Antibody variants against a PH domain-containing protein

The target is a PH domain-containing protein: MEQQIEAKLTGTDSTIDGTLEPIAYGNFTKAYEFKSVDGTLHLIIAQEADGGWIRLTGTEPYLSSWIDELAAQVG

The starting antibody Fv, with each chain numbered sequentially, is: VH: QVQLVQSGAEVKKPGASVKVSCKASGYTFTRSFFVWVRQAPGQGLEWMGDLLGSSGRTFYSENFKGRVTMTRDTSTSTVYMELSSLRSEDTAVYYCARSDVDYRGRLHWGQGTLVTVSS VL: DIQMTQSPSSLSASVGDRVTITCQASQDIYNFVSWYQQKPGKAPKLLIYYASSLEDGVPSRFSGSGSGQDYTLTISSLQPEDFATYYCLQLYRPPFTFGQGTKLEIK

A model of the two together, with the target as the first chain:
């Protein structure tokens, strides 16, 4: 079952469009991979046991607000 | 000055366990991603597993099949790797390495700990 | 699991030579690769992270490049202190995996 969703991040001048896909990443129960349509931005995020979200890997540099934006979209 | 300082060399017999320590000074421990890697004599590097400093969450290589345990002590900024049921092929230098959780490919390494397993 | 195939396994080169070392991943790893130098009896030392970013304090003769599955470490003008074994490491997905290493000997 493919659970990709369209996702958006807030860029400086425009929306960054991409896809957000649930993935297996180590032993995290919730991990997601964001890939922008233009291929320039890639983020893997996961939820810690306390409910907080962290970036596991991805494009550097990034805005920490993007983690919160993606977390809100996985809801 | 940031650094990782590991415990000293150990000589063990087959069937024993070893616990290697890695003290991380100068780092924010809860911002740390720790990796354990070993290197047998004359061989390449082998990833053993990793540990998040913030939560203690671990992920272990299948190659060790429950023989490895990684733990932390946040009060001393120290991570540990314990390998049980030692065999002669476990003779290796064991490294800890650390990065910030947001730059996981940017690993900096401890000095290594030689563990020799012989009868 | 993502396999990293590093080549060559060893090479000999002269001071001043341009040296290239490659790693091929078994799938796209999206630049999540780092390169390490290891001298005998010493811990690995970070050279390059995120495929092409040079670590602070590493000489500019070292560079990284590539994309997708294919990545390269280049030493533009080999120096005597560059005698070492070089490793790539993928950090895209666990289990994280190293290339088998390239032993660089200076002739």
């Amino acid at each position: 079952m493919e659970q990709q969703i369209e996702a958006k991040l807030t860029g400086t001048d425009s929306t960054i469009d991409g896809t957000l896909e649930p993935i297996a990443y180590g032993n995290f129960t919730k991990a997601y991979e964001f890939k922008s349509v233009d291929g320039t931005l890639h983020l893997i995020i996961a939820q810690e046991a306390d409910g907080g979200w962290i970036r596991l890997t991805g494009t550097e540099p990034y805005l920490s607000s993007w983690i919160d934006e993606l977390a809100a979209q996985v809801g | 000055q940031v650094q990782l300082v590991q415990s000293g060399a150990e000589v063990k017999k087959p069937g024993a366990s070893v616990k290697v320590s890695c003290k991380a000074s100068g780092y924010t421990f809860t911002r740390s991603f720790f990796v354990w890697v070993r290197q047998a004599p004359g061989q390449g590097l082998e990833w053993m597993g990793d540990l998040l400093g913030s939560s203690g969450r671990t992920f272990y290589s299948e190659n060790f099949k429950g023989r490895v345990t990684m733990t932390r002590d946040t009060s001393t900024s120290t991570v540990y790797m314990e390998l049980s049921s030692l065999r002669s092929e476990d003779t290796a230098v064991y490294y800890c390495a650390r990065s910030d959780v947001d730059y996981r490919g940017r690993l900096h390494w401890g000095q290594g700990t030689l563990v020799t397993v012989s009868s | 699991d993502i396999q990293m195939t590093q080549s060559p396994s060893s090479l000999s080169a002269s001071v001043g030579d341009r040296v290239t070392i490659t790693c091929q991943a078994s799938q796209d790893i999206y630049n999540f690769v780092s390169w390490y130098q290891q001298k005998p009896g010493k811990a690995p030392k970070l050279l390059i992270y995120y495929a092409s970013s040079l670590e602070d304090g590493v000489p500019s003769r070292f560079s990284g490049s590539g994309s997708g599955q294919d990545y390269t470490l280049t030493i533009s003008s080999l120096q005597p202190e560059d005698f070492a074994t070089y490793y790539c490491l993928q950090l895209y997905r666990p289990p994280f995996t190293f290339g088998q290493g390239t032993k660089l000997e200076i002739k």

However plausible they look, all structures and binding effects here are computed predictions, not measurements.

The first variant replaces R with Q at VH position 57, in CDR-H2. The arginine hydrogen bonds to the side chain and backbone of target N27 and rests against target F28. In this variant, the predicted interaction with the target is about the same. Glutamine keeps these contacts except for the backbone bond, which suggests that neither that bond nor the positive charge matters much. The starting sequence remains the working design.

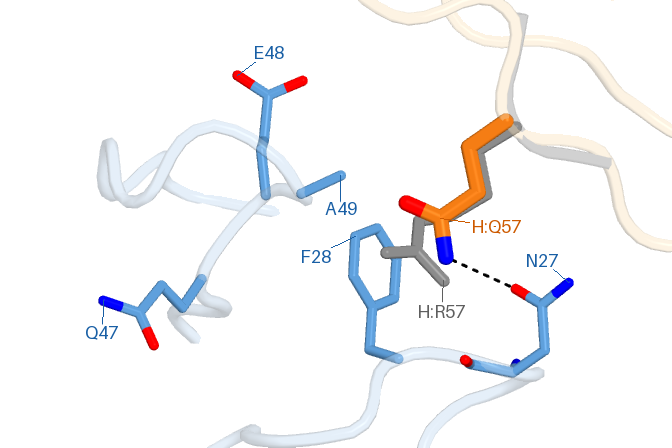
R to Q at VH position 57 beside target N27 and F28, with the old side chain gray, the new one orange and target residues blue. Only one of the repeated predictions is pictured each time, with dashes for its possible hydrogen bonds; the text counts only contacts that most of the models share.

Next is S to V at VH position 55, where the serine hydrogen bonds to target E48. Binding is predicted to deteriorate, and the variant cannot be placed reliably on the target. Valine has no hydroxyl, so it probably leaves the carboxylate facing a greasy group instead of a donor.

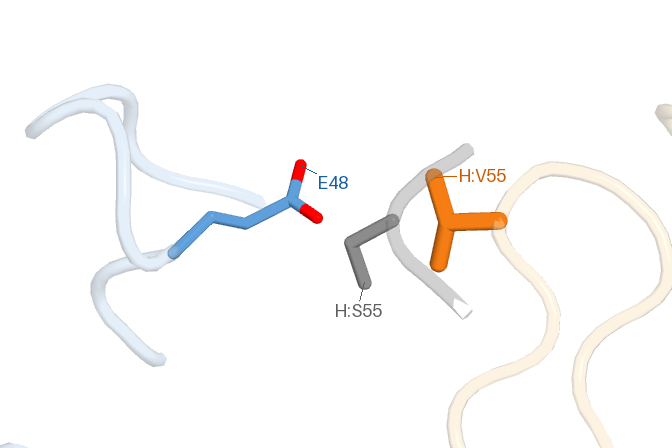
S to V at VH position 55, with target E48.

In VL, a variant combines F to M at position 32, Y to H at position 92 and F to Y at position 96. In CDR-L1, F32 lies against target H42, T57 and G58. In CDR-L3, Y92 hydrogen bonds to target E33 and contacts E33, H42 and I44, while F96 only grazes target Y25. Versus the working design, this is expected to be the weaker binder. Its binding geometry is uncertain. Losing the large rings around target H42 could be responsible, but no replacement can be singled out.

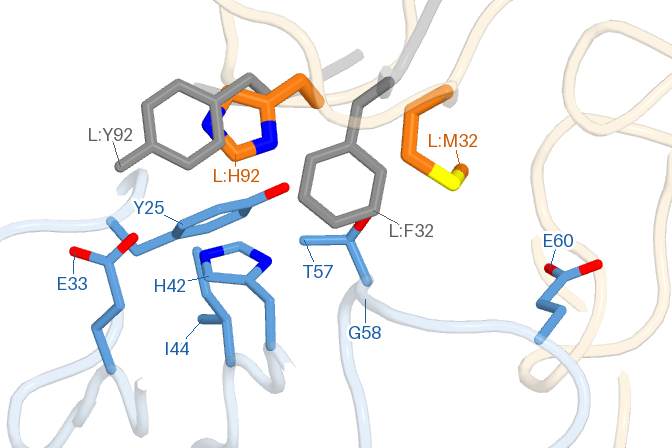
Y to H at VL position 92 and F to M at VL position 32, with target E33, H42, I44 and T57.

Another variant pairs R to Y at VH position 104 with Y to M at VL position 92. The CDR-H3 arginine leans on target L56 and bonds to its backbone, and the tyrosine covers target E33, H42 and I44. The modelled interaction is weakened, with no dependable structure to inspect. Methionine cannot reproduce the tyrosine's bond to target E33, though removing the arginine may also cost something.

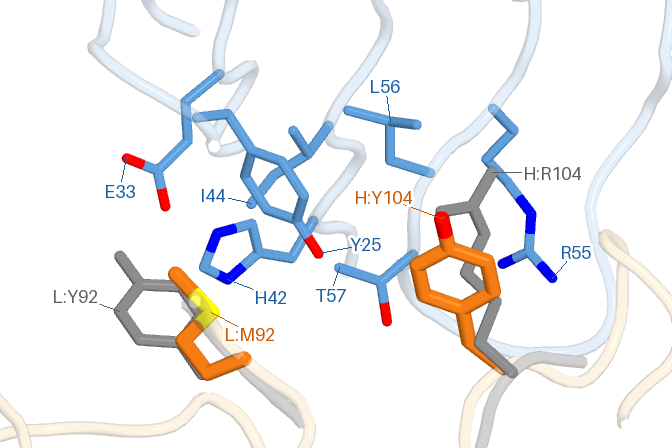
Y to M at VL position 92 and R to Y at VH position 104, laid onto the earlier design's pose, with target E33, H42 and L56.

The next replacements are R to L at VH position 57, F to N at VL position 32 and L to G at VL position 91. The arginine meets target N27 and F28, the phenylalanine meets target H42, T57 and G58, and the leucine brushes target Y25 and T57. Predicted binding deteriorates, and no clear arrangement emerges. Shrinking both VL side chains while removing a VH hydrogen bond donor plausibly strips away too much contact.

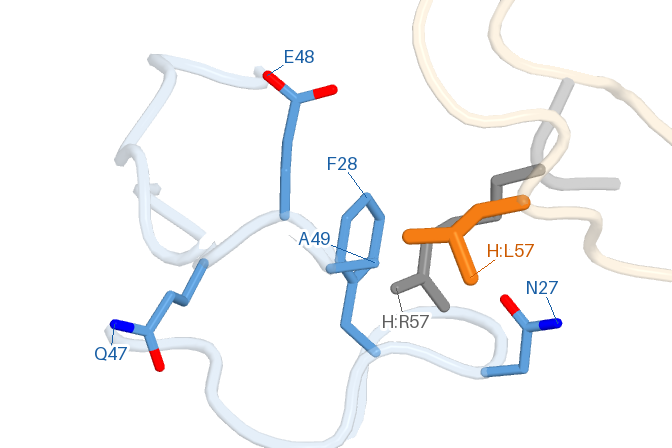
R to L at VH position 57, with target N27 and F28.

F to K at VL position 32 then accompanies Y to M at VL position 92, changing two rings that both touch target H42. Against the working design, this is the weaker binder in the prediction. The new side chains cannot be located with confidence, but flexible chains may be poor substitutes for flat aromatic surfaces on these target strands.

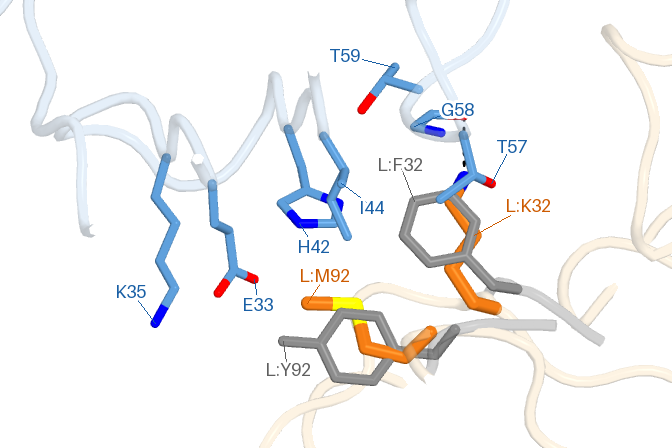
Y to M at VL position 92 and F to K at VL position 32, with target E33, H42, I44 and T57.

A further variant has R to Y at VH position 57, beside target N27 and F28, and F to W at VL position 96, at the edge of target Y25. The computed interaction is weakened. The complex is too uncertain to show why, although either bulky ring might be hard to accommodate. The working design is still the starting antibody.

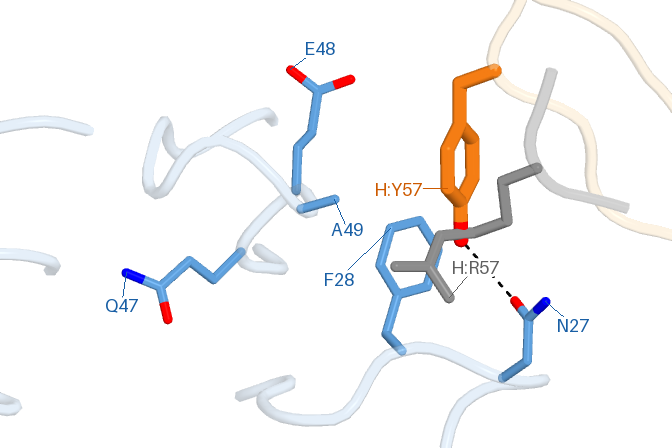
R to Y at VH position 57, with target N27 and F28.

R to Q at VH position 57 now returns with F to W at VH position 59. The arginine engages target N27 and F28, and the phenylalanine sits on target G26. For this variant, binding is predicted to improve. Tryptophan spans target G26 and F28, while glutamine touches F28 without bonding to N27, and VL Y50 loses its hold on target T59. Since the glutamine alone made little difference, the wider reach of the indole is the likely benefit. Both replacements enter the working design.

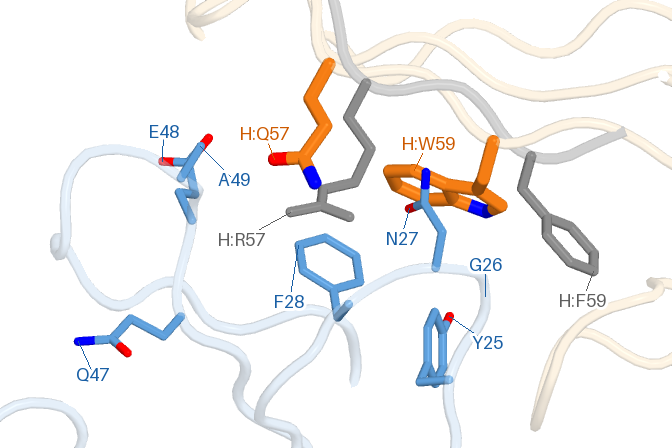
R to Q at VH position 57 and F to W at VH position 59, with target G26, N27 and F28.

On this background comes F to Y at VL position 96, where the phenylalanine now rests against target Y25. Versus the working design, this variant is predicted to be much the stronger binder. Tyrosine keeps the ring contact and adds a hydrogen bond to target Y25. Elsewhere, VH F33 gains contact with target L56, and VH R104 meets target T57 and bonds through its backbone to target E60. The hydroxyl may therefore help seat the whole Fv. This replacement was also in the earlier, unfavorable VL triple variant, where its companions or the different background presumably masked its value. It is carried forward.

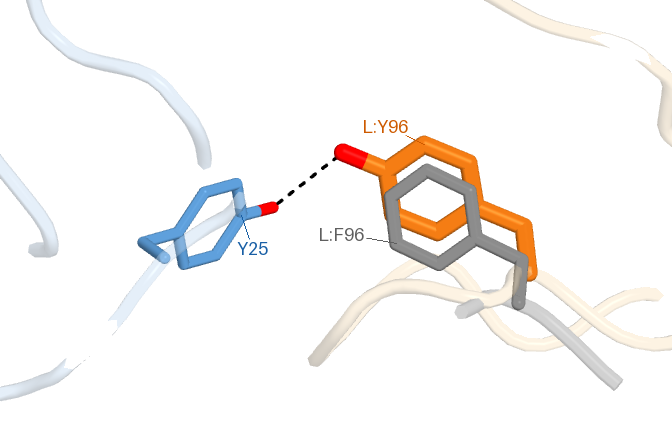
F to Y at VL position 96, with target Y25.

The next pair, in VH, is S to H at position 55 and G to Q at position 105. The serine bonds to target E48, and the CDR-H3 glycine scarcely reaches target E60. The modelled interaction is strengthened. Histidine lies against target E48 and D50 and hydrogen bonds to D50, while glutamine bonds to target T57. Both longer polar side chains seem to find partners that were out of reach, and their shares cannot be separated. Both are kept.

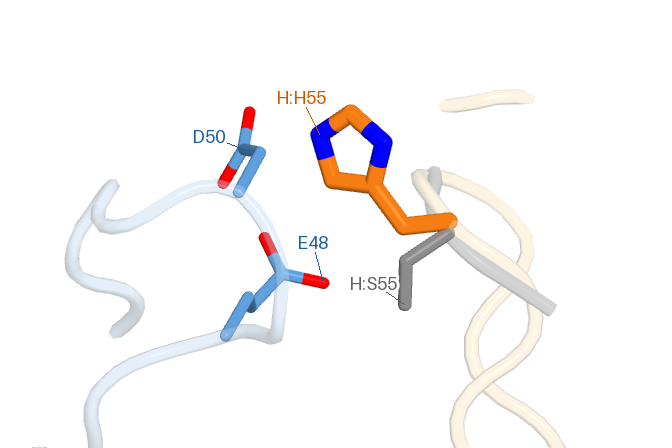
S to H at VH position 55, with target E48 and D50.

Back in VL, a variant makes Y to F at position 30, N to G at position 31 and R to M at position 93. The tyrosine bonds to target K35 and touches K35 and H42, while the asparagine has no lasting target contact. The arginine forms a salt bridge with target E33 and lies along target I23 and Y25. Binding is expected to improve. Phenylalanine retains target H42, methionine retains target Y25, and the VL L91 backbone gains a hydrogen bond to target T57. With the salt bridge and the K35 bond gone, the contacts do not readily explain the gain, though glycine might let the loops settle differently. All three replacements join the working design.

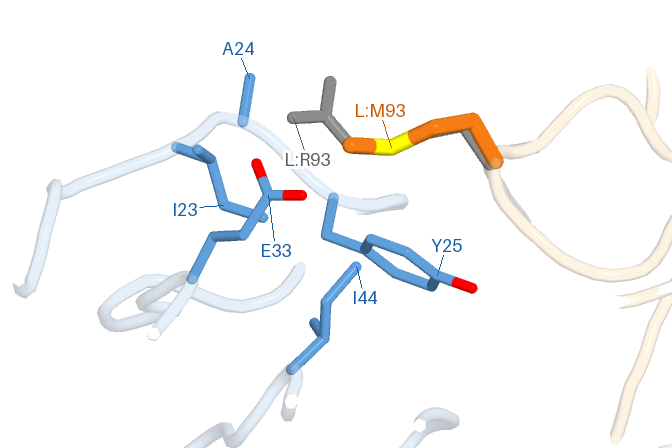
R to M at VL position 93, with target I23, Y25 and E33.

F to I at VH position 33, in CDR-H1, is then combined with Y to F at VL position 96. The phenylalanine contacts target L56, and the tyrosine touches and bonds to target Y25. Compared with the working design, this is the weaker predicted binder. Both new residues only skim their partners, and VL Y92 loses a backbone bond to target Y25, although VH W59 now reaches that residue. Loosening at either site could account for the result.

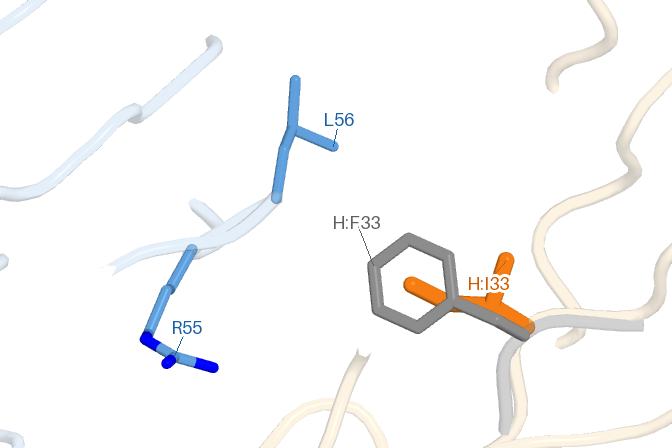
F to I at VH position 33, with target R55 and L56.

Y to S at VL position 92 is tried alone. The tyrosine contacts target E33, H42 and I44, bonding to E33 through its hydroxyl and to target Y25 through its backbone. The computed interaction is greatly weakened. Serine makes only glancing contact with target Y25, I44 and T57. A hydroxyl apparently does little here without the ring that positions it and covers the strand surface, consistent with the earlier variants carrying histidine or methionine.

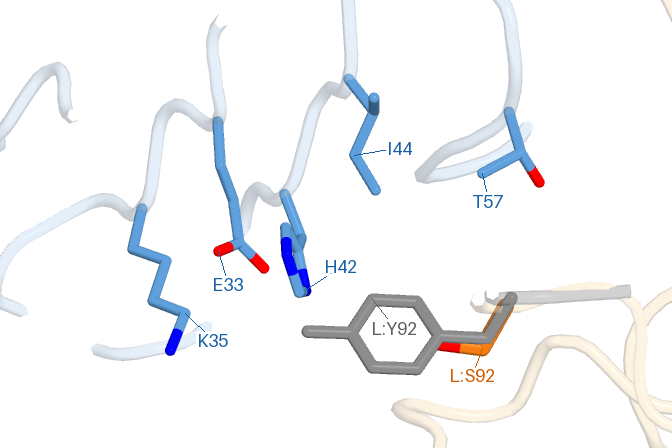
Y to S at VL position 92, with target E33, H42 and I44.

Another VH variant has T to Y at position 58 and D to F at position 102. The threonine's backbone bonds to target N27, and the aspartate touches and hydrogen bonds to target Y62. Predicted binding deteriorates. Tyrosine preserves the backbone bond, while phenylalanine lies against target Y62 and S64 without a hydrogen bond. Ring contact may not repay that polar loss, but a cost at VH position 58 cannot be excluded.

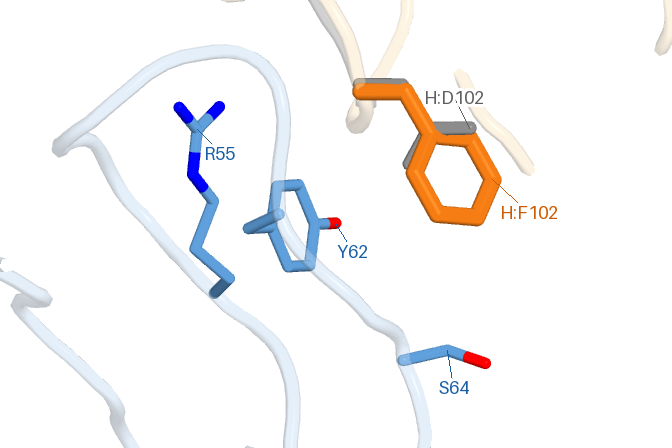
D to F at VH position 102, with target R55, Y62 and S64.

Also in VH, H to D at position 55 comes with R to I at position 104. The histidine engages target E48 and D50. The arginine bonds to the backbone of target L56, touches T57 and uses its own backbone to bond to target E60. Versus the working design, this is expected to be a far weaker binder. Aspartate finds the backbone of target A49 but puts negative charge close to E48, and isoleucine contacts target L56 and T57 without the arginine's bonds. VH Y103 gains contact with target E60, but VH F33 leaves target L56, and the bonds from VH Q57 to target N27 and from VH V101 to target R55 disappear. Repulsion and lost hydrogen bonds may both contribute.

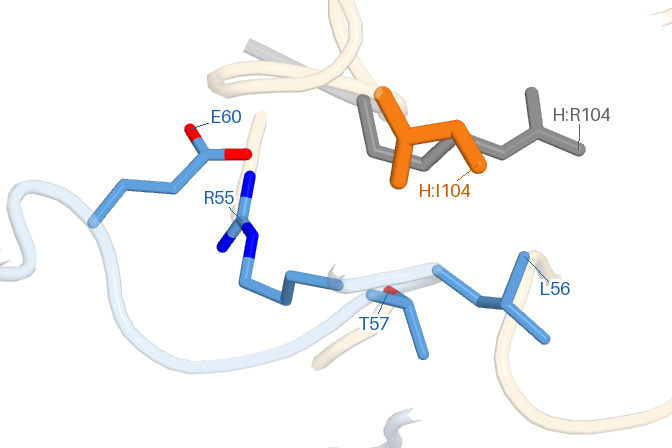
R to I at VH position 104, with target L56, T57 and E60.

F to I at VH position 33 is next paired with L to P at VH position 52. The phenylalanine rests on target L56, and the CDR-H2 leucine on target F28 and I54. The modelled interaction is greatly weakened. Neither new residue keeps a persistent contact, VH S54 loses its bond to target E48, and VH H55 no longer lies against target E48 and D50. New contacts from VH W59 to target L56 and from VH Y103 to target E60 and P61 do not compensate. Beyond the lost hydrophobic contact, proline may distort CDR-H2.

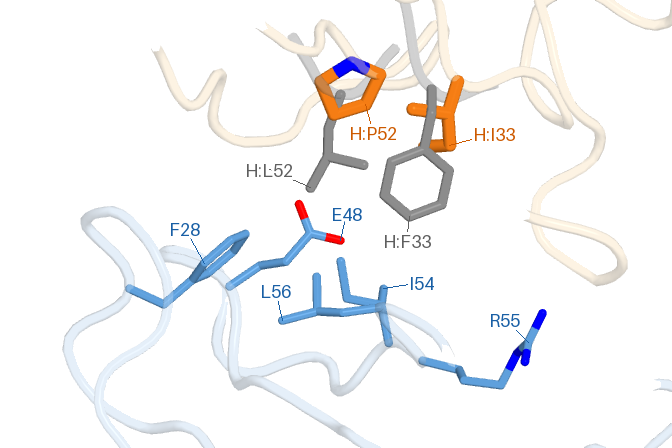
L to P at VH position 52 and F to I at VH position 33, with target F28, I54 and L56.

F to V at VH position 33 changes only the ring that touches target L56. Binding is predicted to deteriorate. Valine makes no sustained contact with the target, so, like isoleucine, it seems too short to span the gap.

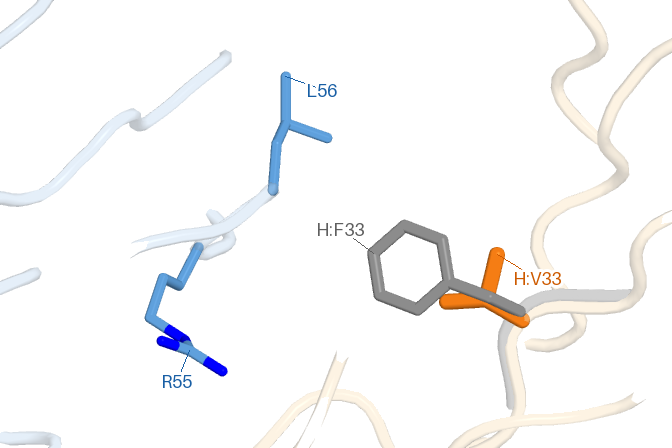
F to V at VH position 33, with target R55 and L56.

The best design overall is the working design carrying VH H55, Q57, W59 and Q105 with VL F30, G31, M93 and Y96. It has a confidently modelled interface and is predicted to bind far better than the start. Its sequence is: VH: QVQLVQSGAEVKKPGASVKVSCKASGYTFTRSFFVWVRQAPGQGLEWMGDLLGSHGQTWYSENFKGRVTMTRDTSTSTVYMELSSLRSEDTAVYYCARSDVDYRQRLHWGQGTLVTVSS VL: DIQMTQSPSSLSASVGDRVTITCQASQDIFGFVSWYQQKPGKAPKLLIYYASSLEDGVPSRFSGSGSGQDYTLTISSLQPEDFATYYCLQLYMPPYTFGQGTKLEIK

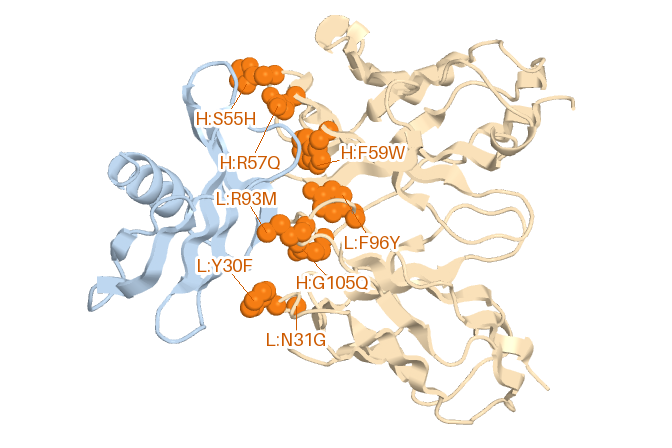
The whole final complex, with the target pale blue, the binder pale orange and side chains that differ from the start as orange spheres.

For this target, the predictions favor aromatic rings supported by well-placed hydrogen bonds. The clearest cases are tyrosine at VL 92 over target E33, H42 and I44, tyrosine at VL 96 against target Y25, and phenylalanine at VH 33 reaching target L56. Tryptophan at VH 59 suits target G26 and F28, with glutamine tolerated at VH 57. Evidence from combined replacements also supports a ring at VL 32, leucine at VH 52, a donor such as histidine at VH 55, and polar partners at VH 102, 104 and 105. The salt bridge from VL 93 appears dispensable. The predictions disfavor shrinking VH F33 or VL Y92 and putting valine at VH 55. Less directly, they argue against negative charge beside target E48 and proline at VH 52.